User: The target is a rhodanese-related sulfurtransferase: MDGEISPSEVESLLETAEAPRIVDIRSPAAFRRGHIPGSENIPFDELPQRVESLAEADRIVTVCPHGQASVQAARLIGSYEGTDTARVESMHGGLTEWDGEFDTETTDATEGPDAPF

The starting binder is a nanobody: EVQLVESGGGLVQPGGSLRLSCAASGFTFRLAAMGWFRQAPGQEREFVAAIRWDGSRTDYSDSAEGRFTISRDNAKNTVYLQMNSLKPEDTGVYFCAREVIKFGEPPRLVWGQGTQVTVSS

Computed backbone of the complex, before any changes:
């Protein structure tokens, strides 16, 4: 684990071509209700089995609601041999301190938009 | 400050076409979902179209499907609505909208001032 990163720092990175891979460790239901645009949902309980999908990343940021469980997720990712050269950080303060844009996923596009669209 | 400025409205005959534009500023446009709503006199605003931040998904109302196309140009911070085969029922004020979602809060919409579209012979 390469420490913590602030939400404002993450916002700045997302505004550039240097965007990290953002790993959201919440449940799929929470992810669908709103998440950082471009982030990936890998629930914490599934991380040990799915961490290989991150093997080619240069920079990884883990997120959760309050910035606590995401520290453990970052440590797990950083301990995986395939990601040991990546910069792995946890977003301090979590999504409760995120002031950037949010994206959602619909489960049924044929019924038109749902919240937020 | 967030600004959404619509343009491109006007008077057009049935069967005609219009292209609406919405210039956006004051937020990270390329990461925001954008949409169009419309309001006829005496009616509530109704959804017309939406486009995901990366353009990978578009959604349309039943009345817009097949006739209207939403698109975006992130280099110009602009969202468009191409309206073809216009009908008198399409008459109304068209609003550009940005959805604001904050963790733990209900979603809300931020609107532009609107541009008038009148479809009349």
């Amino acid at each position: 684990m390469d420490g913590e990163i602030s939400p404002s720092e993450v916002e700045s990175l997302l505004e550039t071509a240097e965007a990290p891979r953002i790993v959201d460790i919440r449940s799929p239901a929470a992810f669908r209700r709103g998440h950082i645009p471009g982030s990936e949902n890998i629930p914490f309980d599934e991380l040990p089995q799915r961490v290989e999908s991150l093997a080619e990343a240069d920079r990884i940021v883990t997120v959760c609601p309050h910035g606590q469980a995401s520290v453990q997720a970052a440590r797990l990712i950083g301990s995986y041999e395939g990601t040991d050269t990546a910069r792995v950080e946890s977003m301090h303060g979590g999504l409760t301190e995120w002031d950037g844009e949010f994206d959602t996923e619909t489960t049924d596009a044929t019924e038109g938009p749902d919240a937020p669209f | 400050e967030v600004q959404l400025v619509e343009s491109g409205g006007g008077l057009v005959q049935p069967g005609g076409s219009l292209r609406l534009s919405c210039a956006a500023s004051g937020f990270t446009f390329r990461l925001a979902a954008m949409g169009w709503f419309r309001q006829a006199p005496g009616q509530e605003r109704e959804f017309v179209a939406a486009i995901r931040w990366d353009g990978s998904r578009t959604d349309y109302s039943d009345s817009a499907e097949g006739r209207f196309t939403i698109s975006r140009d992130n280099a110009k911070n602009t969202v468009y609505l191409q309206m073809n085969s216009l009908k008198p029922e399409d008459t109304g004020v068209y609003f550009c909208a940005r959805e604001v979602i904050k963790f733990g809060e209900p979603p809300r919409l931020v609107w532009g001032q609107g541009t008038q579209v009148t479809v009349s012979s």

Where do they meet?

Reply: With each chain numbered sequentially, the binder's CDR1 lies against target L14, E15, P37 and E101, CDR2 meets target D103, and CDR3 reaches target L95, T96, D99 and F102. Several binder residues surround the target's terminal F117. All structures and binding changes here are predictions, not measurements.

User: What's A33Y likely to do to binding?

Reply: Likely diminish it. CDR1's A33 rests against target F117, and tyrosine may be too bulky there, though the mutant has no reliable pose to confirm this.

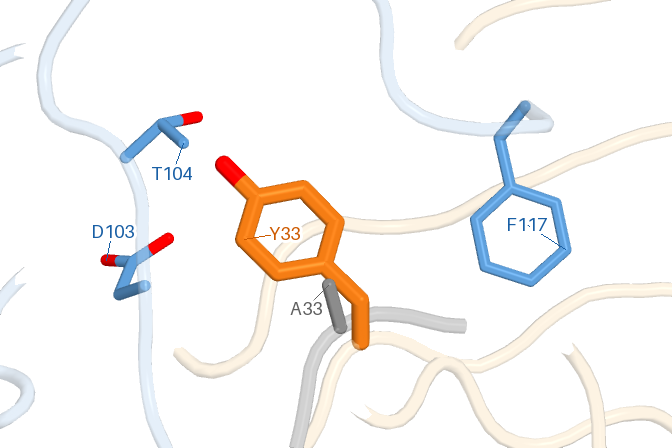
A33Y near target D103, T104 and F117, with the old side chain gray, the new orange and target residues blue. The close-ups each come from a single predicted structure, whose polar contacts are dashed; only those that persist from model to model count as bonds in the text.

User: Do A32K and R52K make the association less stable?

Reply: Yes, much less stable in the prediction. Originally, CDR1's A32 touches target E101 and CDR2's R52 forms a salt bridge with target D103. The mutant cannot be placed confidently, leaving the cause unclear.

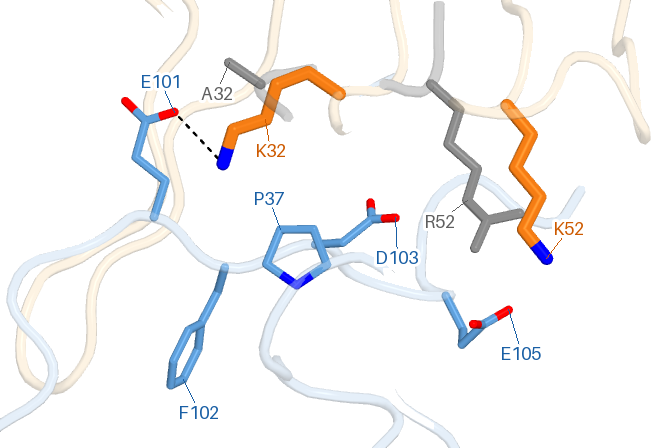
A32K and R52K near target E101 and D103.

User: True or false: with I101M and F103L, the binder binds less well.

Reply: False; it is predicted to bind better and becomes the current lead. Both CDR3 positions keep their target partners: F102 for M101, and P65, L95, T96 and F102 for L103. Binder T28 gains a hydrogen bond to target E11. The new side chains may simply fit better, but their contributions are inseparable.

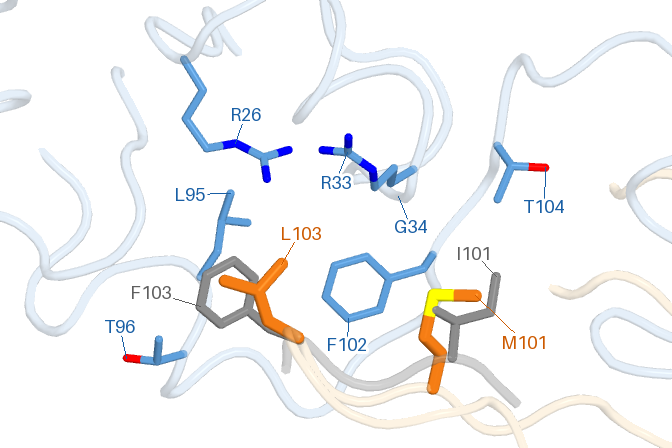
I101M and F103L near target L95, T96 and F102.

User: How does E99R look for binding?

Reply: Promising: predicted binding improves, and the mutation is kept. Either CDR3 residue contacts target F117, so the gain may come from replacing a negative charge with a positive one near an acidic surface.

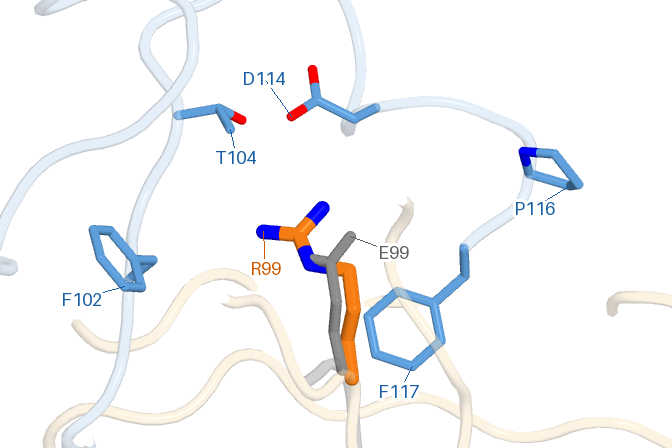
E99R near target F102, T104 and F117.

User: Do R30Y and L31Y make the binder stick better?

Reply: No, computed binding is far worse. In CDR1, Y30 loses arginine's hydrogen bond to the target's L14 backbone. Y31 keeps leucine's partners, but binder W53 loses contact with target G38.

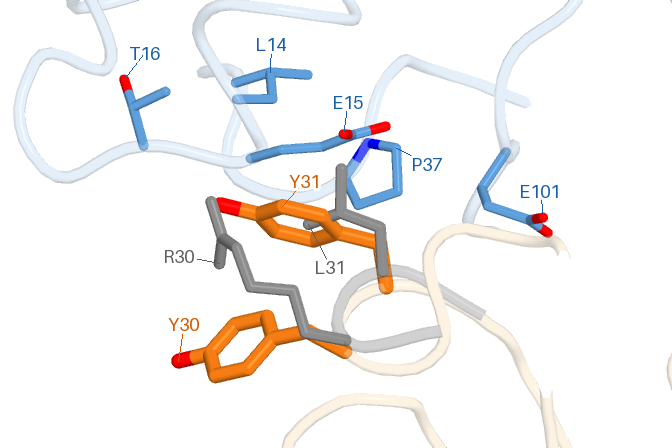
R30Y and L31Y near target L14, P37 and E101.

User: What are T28I and L103R likely to do?

Reply: Likely weaken binding. I28 gives up hydrogen bonds to target E11 and E15, lying against L14 and E15 instead. R103 bonds to the target backbone and pairs with target D99, but the binder shifts and CDR1 loses packing against target E101 and F117. New polar contacts apparently don't compensate.

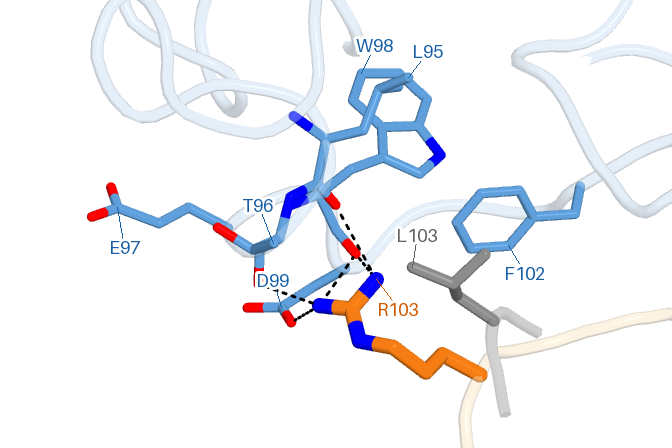
L103R near target L95, T96 and D99, with the old binder laid onto the new pose.

User: Do T28S and L109Y destabilize the association?

Reply: No, the modelled association becomes more stable, making this the current lead. S28 keeps the hydrogen bond to target E15, though not E11. Where CDR3's L109 touches only target F117, Y109 also covers A115 and P116 and hydrogen-bonds to the F117 backbone. That broader hold plausibly helps, although neither mutation is tested alone.

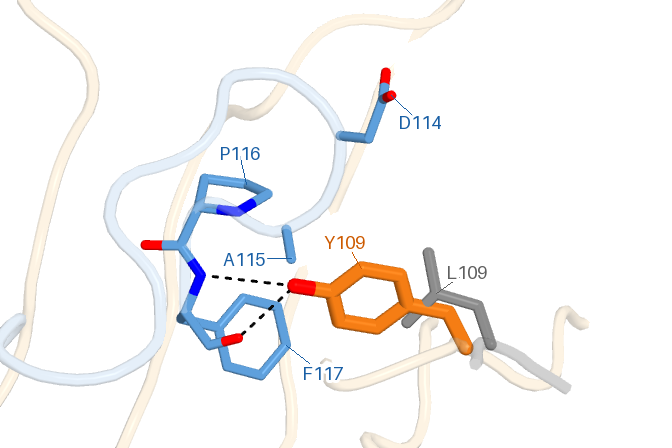
L109Y near target A115, P116 and F117.

User: True or false: M101I with L103F binds less well than the current lead.

Reply: True, far less well by prediction. Restoring these starting residues removes position 101's contact with target T104 and binder R99's hydrogen bond to the target's F102 backbone. Binder F103 adds target P65, apparently without making up the difference.

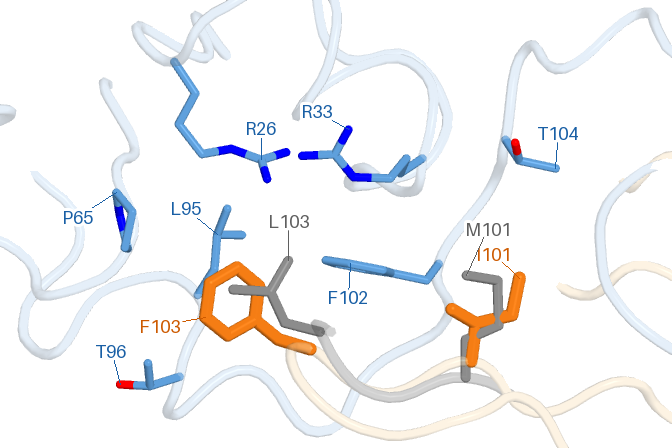
M101I and L103F near target P65, F102 and T104.

User: How does R99H look?

Reply: Very poor; predicted binding deteriorates sharply. In the current lead, R99 hydrogen-bonds to target F102 and T104 and lies against F117. Histidine only grazes target E101, and framework F37 and F47 lose target F117. Arginine's reach and charge probably both matter.

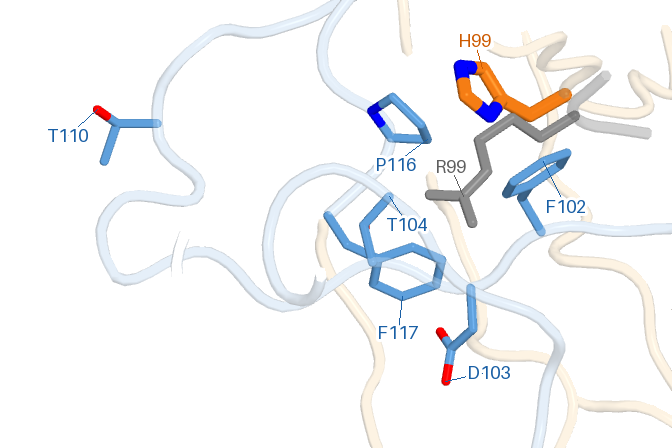
R99H near target F102, T104 and F117.

User: Does the binder stick better with A32Y and R99L?

Reply: No, binding is expected to be much worse. Leucine cannot make arginine's side-chain hydrogen bonds, and tyrosine might crowd target E101, but no dependable pose supports either explanation.

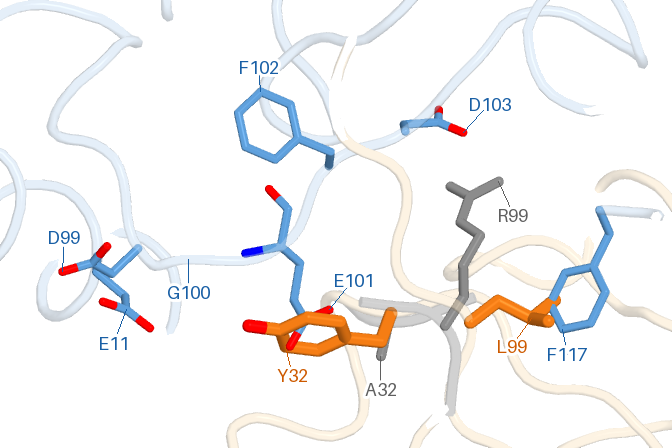
A32Y and R99L near target E101, F102 and F117, with the mutant laid onto the earlier design's pose.

User: What's L31I likely to do?

Reply: Likely reduce binding greatly. Isoleucine still touches target L14, P37 and E101. Binder L103 loses target T96, while binder S28 gains contacts. This doesn't explain so large a drop; branching nearer the backbone may fit poorly.

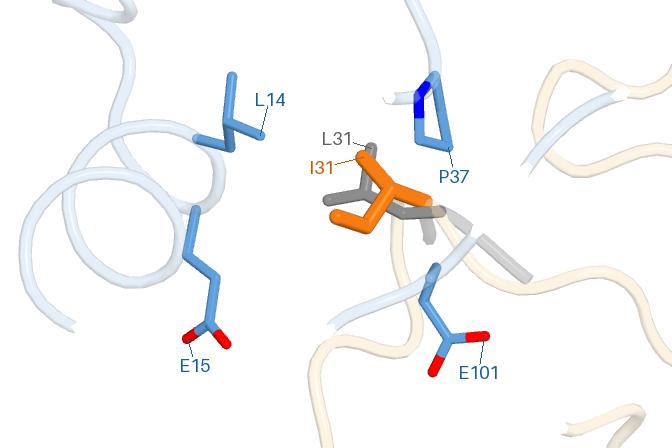
L31I near target L14, P37 and E101.

User: Do M101I and Y109I make the complex less stable?

Reply: Yes, predicted stability falls steeply. I101 keeps methionine's partners, but I109 loses target A115, P116 and the F117 hydrogen bond, touching just D114 and F117. Binder R99 again loses its bond to target F102.

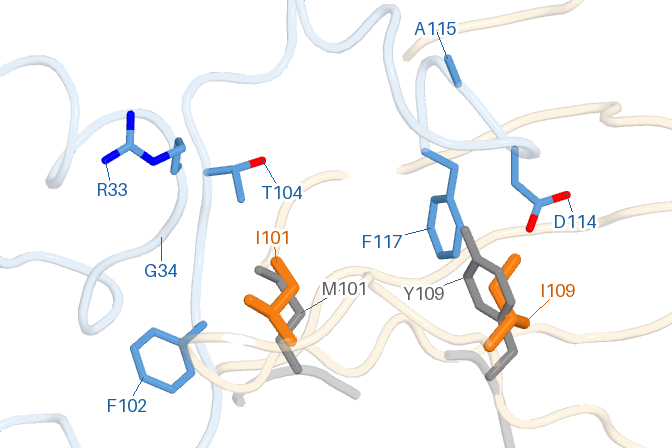
M101I and Y109I near target F102, T104, D114 and F117.

User: True or false: A33T with Y109I binds less well than the current lead.

Reply: True; modelled binding is far weaker. T33 only brushes target D103 and F117, and I109 has no stable contact. Both mutations plausibly loosen the hold on the target's tail.

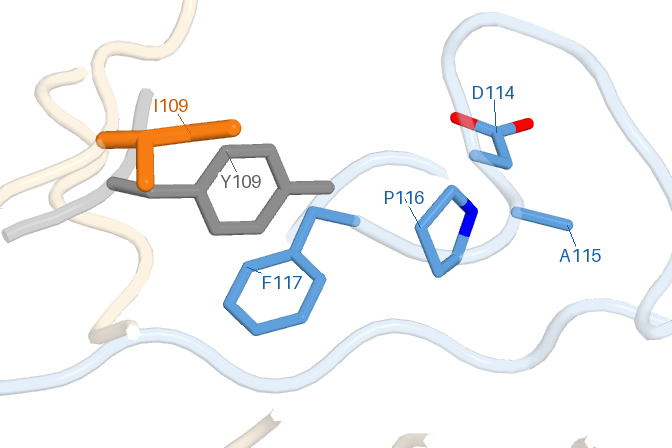
Y109I near target A115, P116 and F117.

User: How do R99Y and L103V look?

Reply: Poor, with a large predicted loss. V103 keeps leucine's partners, but Y99 trades arginine's hydrogen bonds for packing against target A115 and P116. The binder shifts, and framework F37 loses the tail.

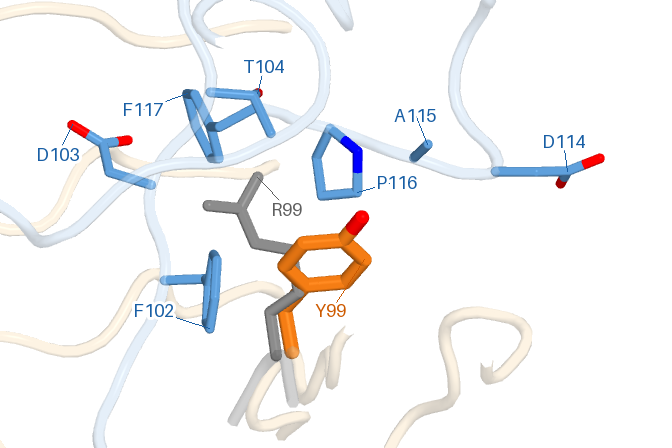
R99Y near target F102, T104, A115 and P116.

User: In your view, do L31F and R52M improve binding?

Reply: No, they make predicted binding much worse. F31 retains leucine's contacts and adds target E15, while M52 exchanges the salt bridge with target D103 for contact with F117. The lost charge pair is a plausible cause, though F31 may contribute.

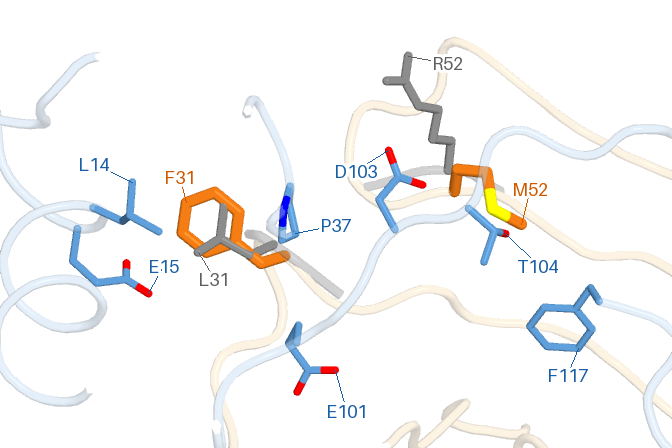
L31F and R52M near target L14, E15, D103 and F117.

User: What are F27V and L103N likely to do?

Reply: Likely diminish binding severely. CDR1's V27 loses a faint contact with target E101. N103 hydrogen-bonds to the target's L95 backbone but stops packing against L95 and T96, and the pose moves. This patch seems to prefer a nonpolar partner.

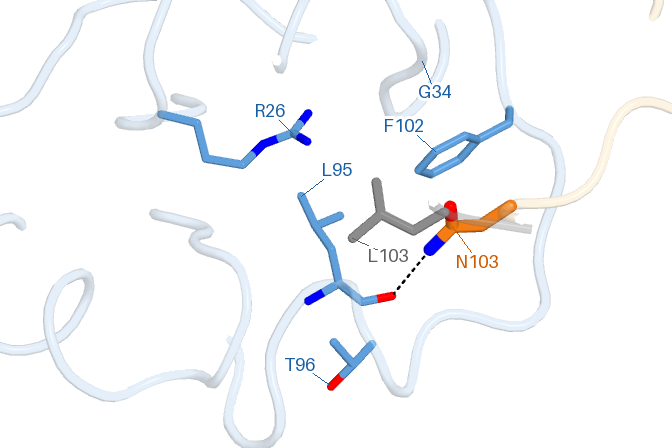
L103N near target L95, T96 and F102.

User: Do F27P and G35P make the association less stable?

Reply: Yes, far less, as computed. P27 grazes target E11 instead of E101, P35 loses a slight contact with target F117, and framework contacts with the tail rearrange. Prolines may distort the backbone around CDR1.

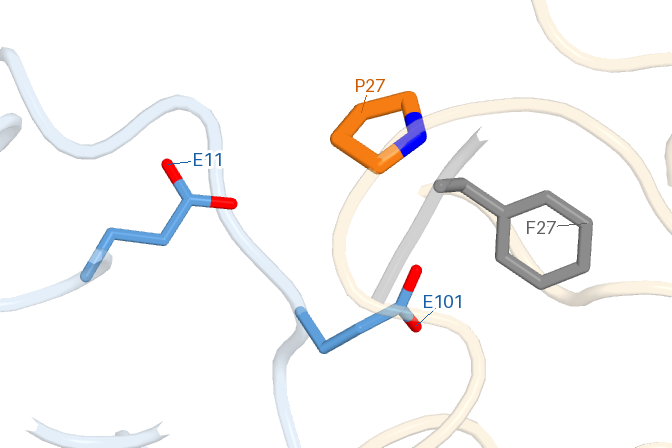
F27P near target E11 and E101.

User: True or false: S28N with R52W binds less well than the current lead.

Reply: True, by a wide predicted margin. N28 preserves the hydrogen bond to target E15, but W52 leaves target D103 for F117, again suggesting that the salt bridge matters.

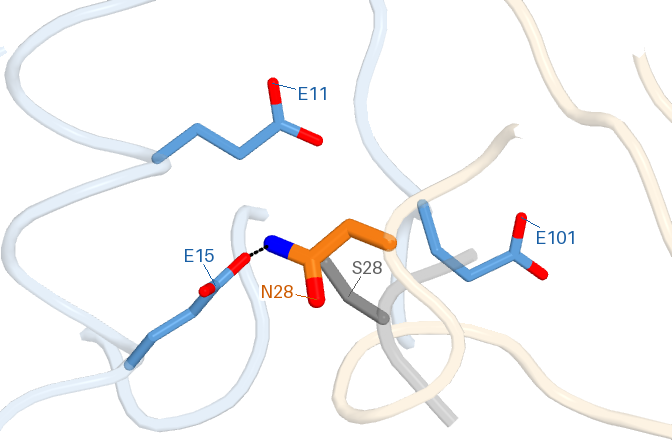
S28N near target E11 and E15.

User: How do R30K and A50D look?

Reply: Poor; predicted binding declines. K30 bonds to the target backbone at E15 instead of L14. CDR2's D50 still touches target F117, but a negative charge beside that ring is probably unfavorable.

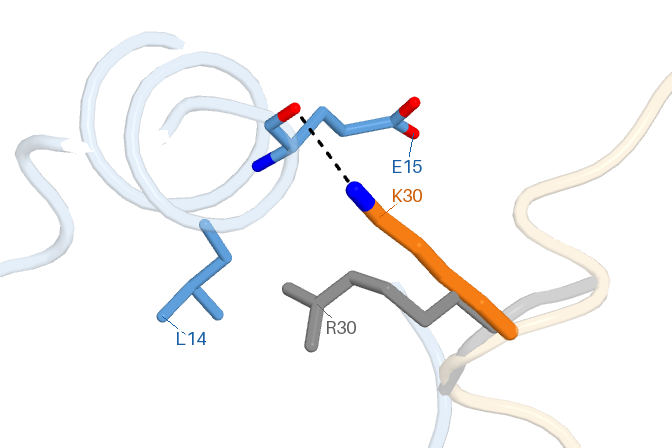
R30K near target L14 and E15.

User: Which design comes out best?

Reply: The one carrying T28S, E99R, I101M, F103L and L109Y, with a confidently modelled interface and far better predicted binding than the start: EVQLVESGGGLVQPGGSLRLSCAASGFSFRLAAMGWFRQAPGQEREFVAAIRWDGSRTDYSDSAEGRFTISRDNAKNTVYLQMNSLKPEDTGVYFCARRVMKLGEPPRYVWGQGTQVTVSS

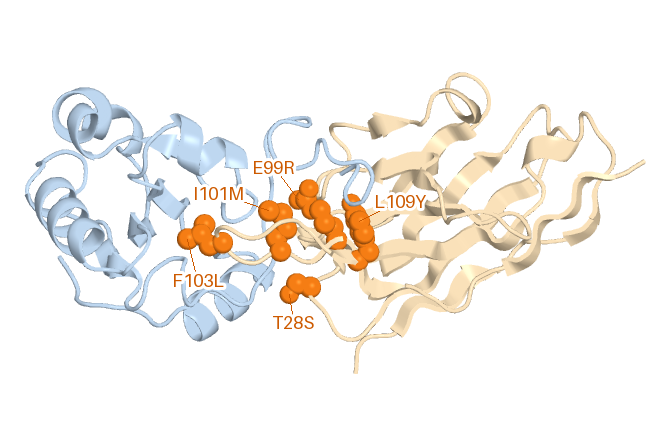
The final complex, with the target pale blue, the binder pale orange and side chains that differ from the start as orange spheres.

User: What does this target want from a binder?

Reply: The predictions favor positive charges along its acidic loop: binder R52, R98 and K102 pair with target D103, E101 and D99, respectively, while binder R99 hydrogen-bonds to target F102 and T104.

They also favor well-fitting hydrophobic side chains: binder L31 and W53 around target P37, and binder M101 and L103 around target F102. The target's tail suits aromatic binder residues F37, F47 and Y109, alongside small A33 and A50. Binder S28 and R30 supply hydrogen bonds to target E15 and L14.

On the binder, the predictions argue against replacing R52 or R99, and against isoleucine at 31 or bulk at 33. Less certainly, since those mutations come in pairs, they disfavor polar residues at 103, isoleucine at 101 or 109, and prolines in CDR1.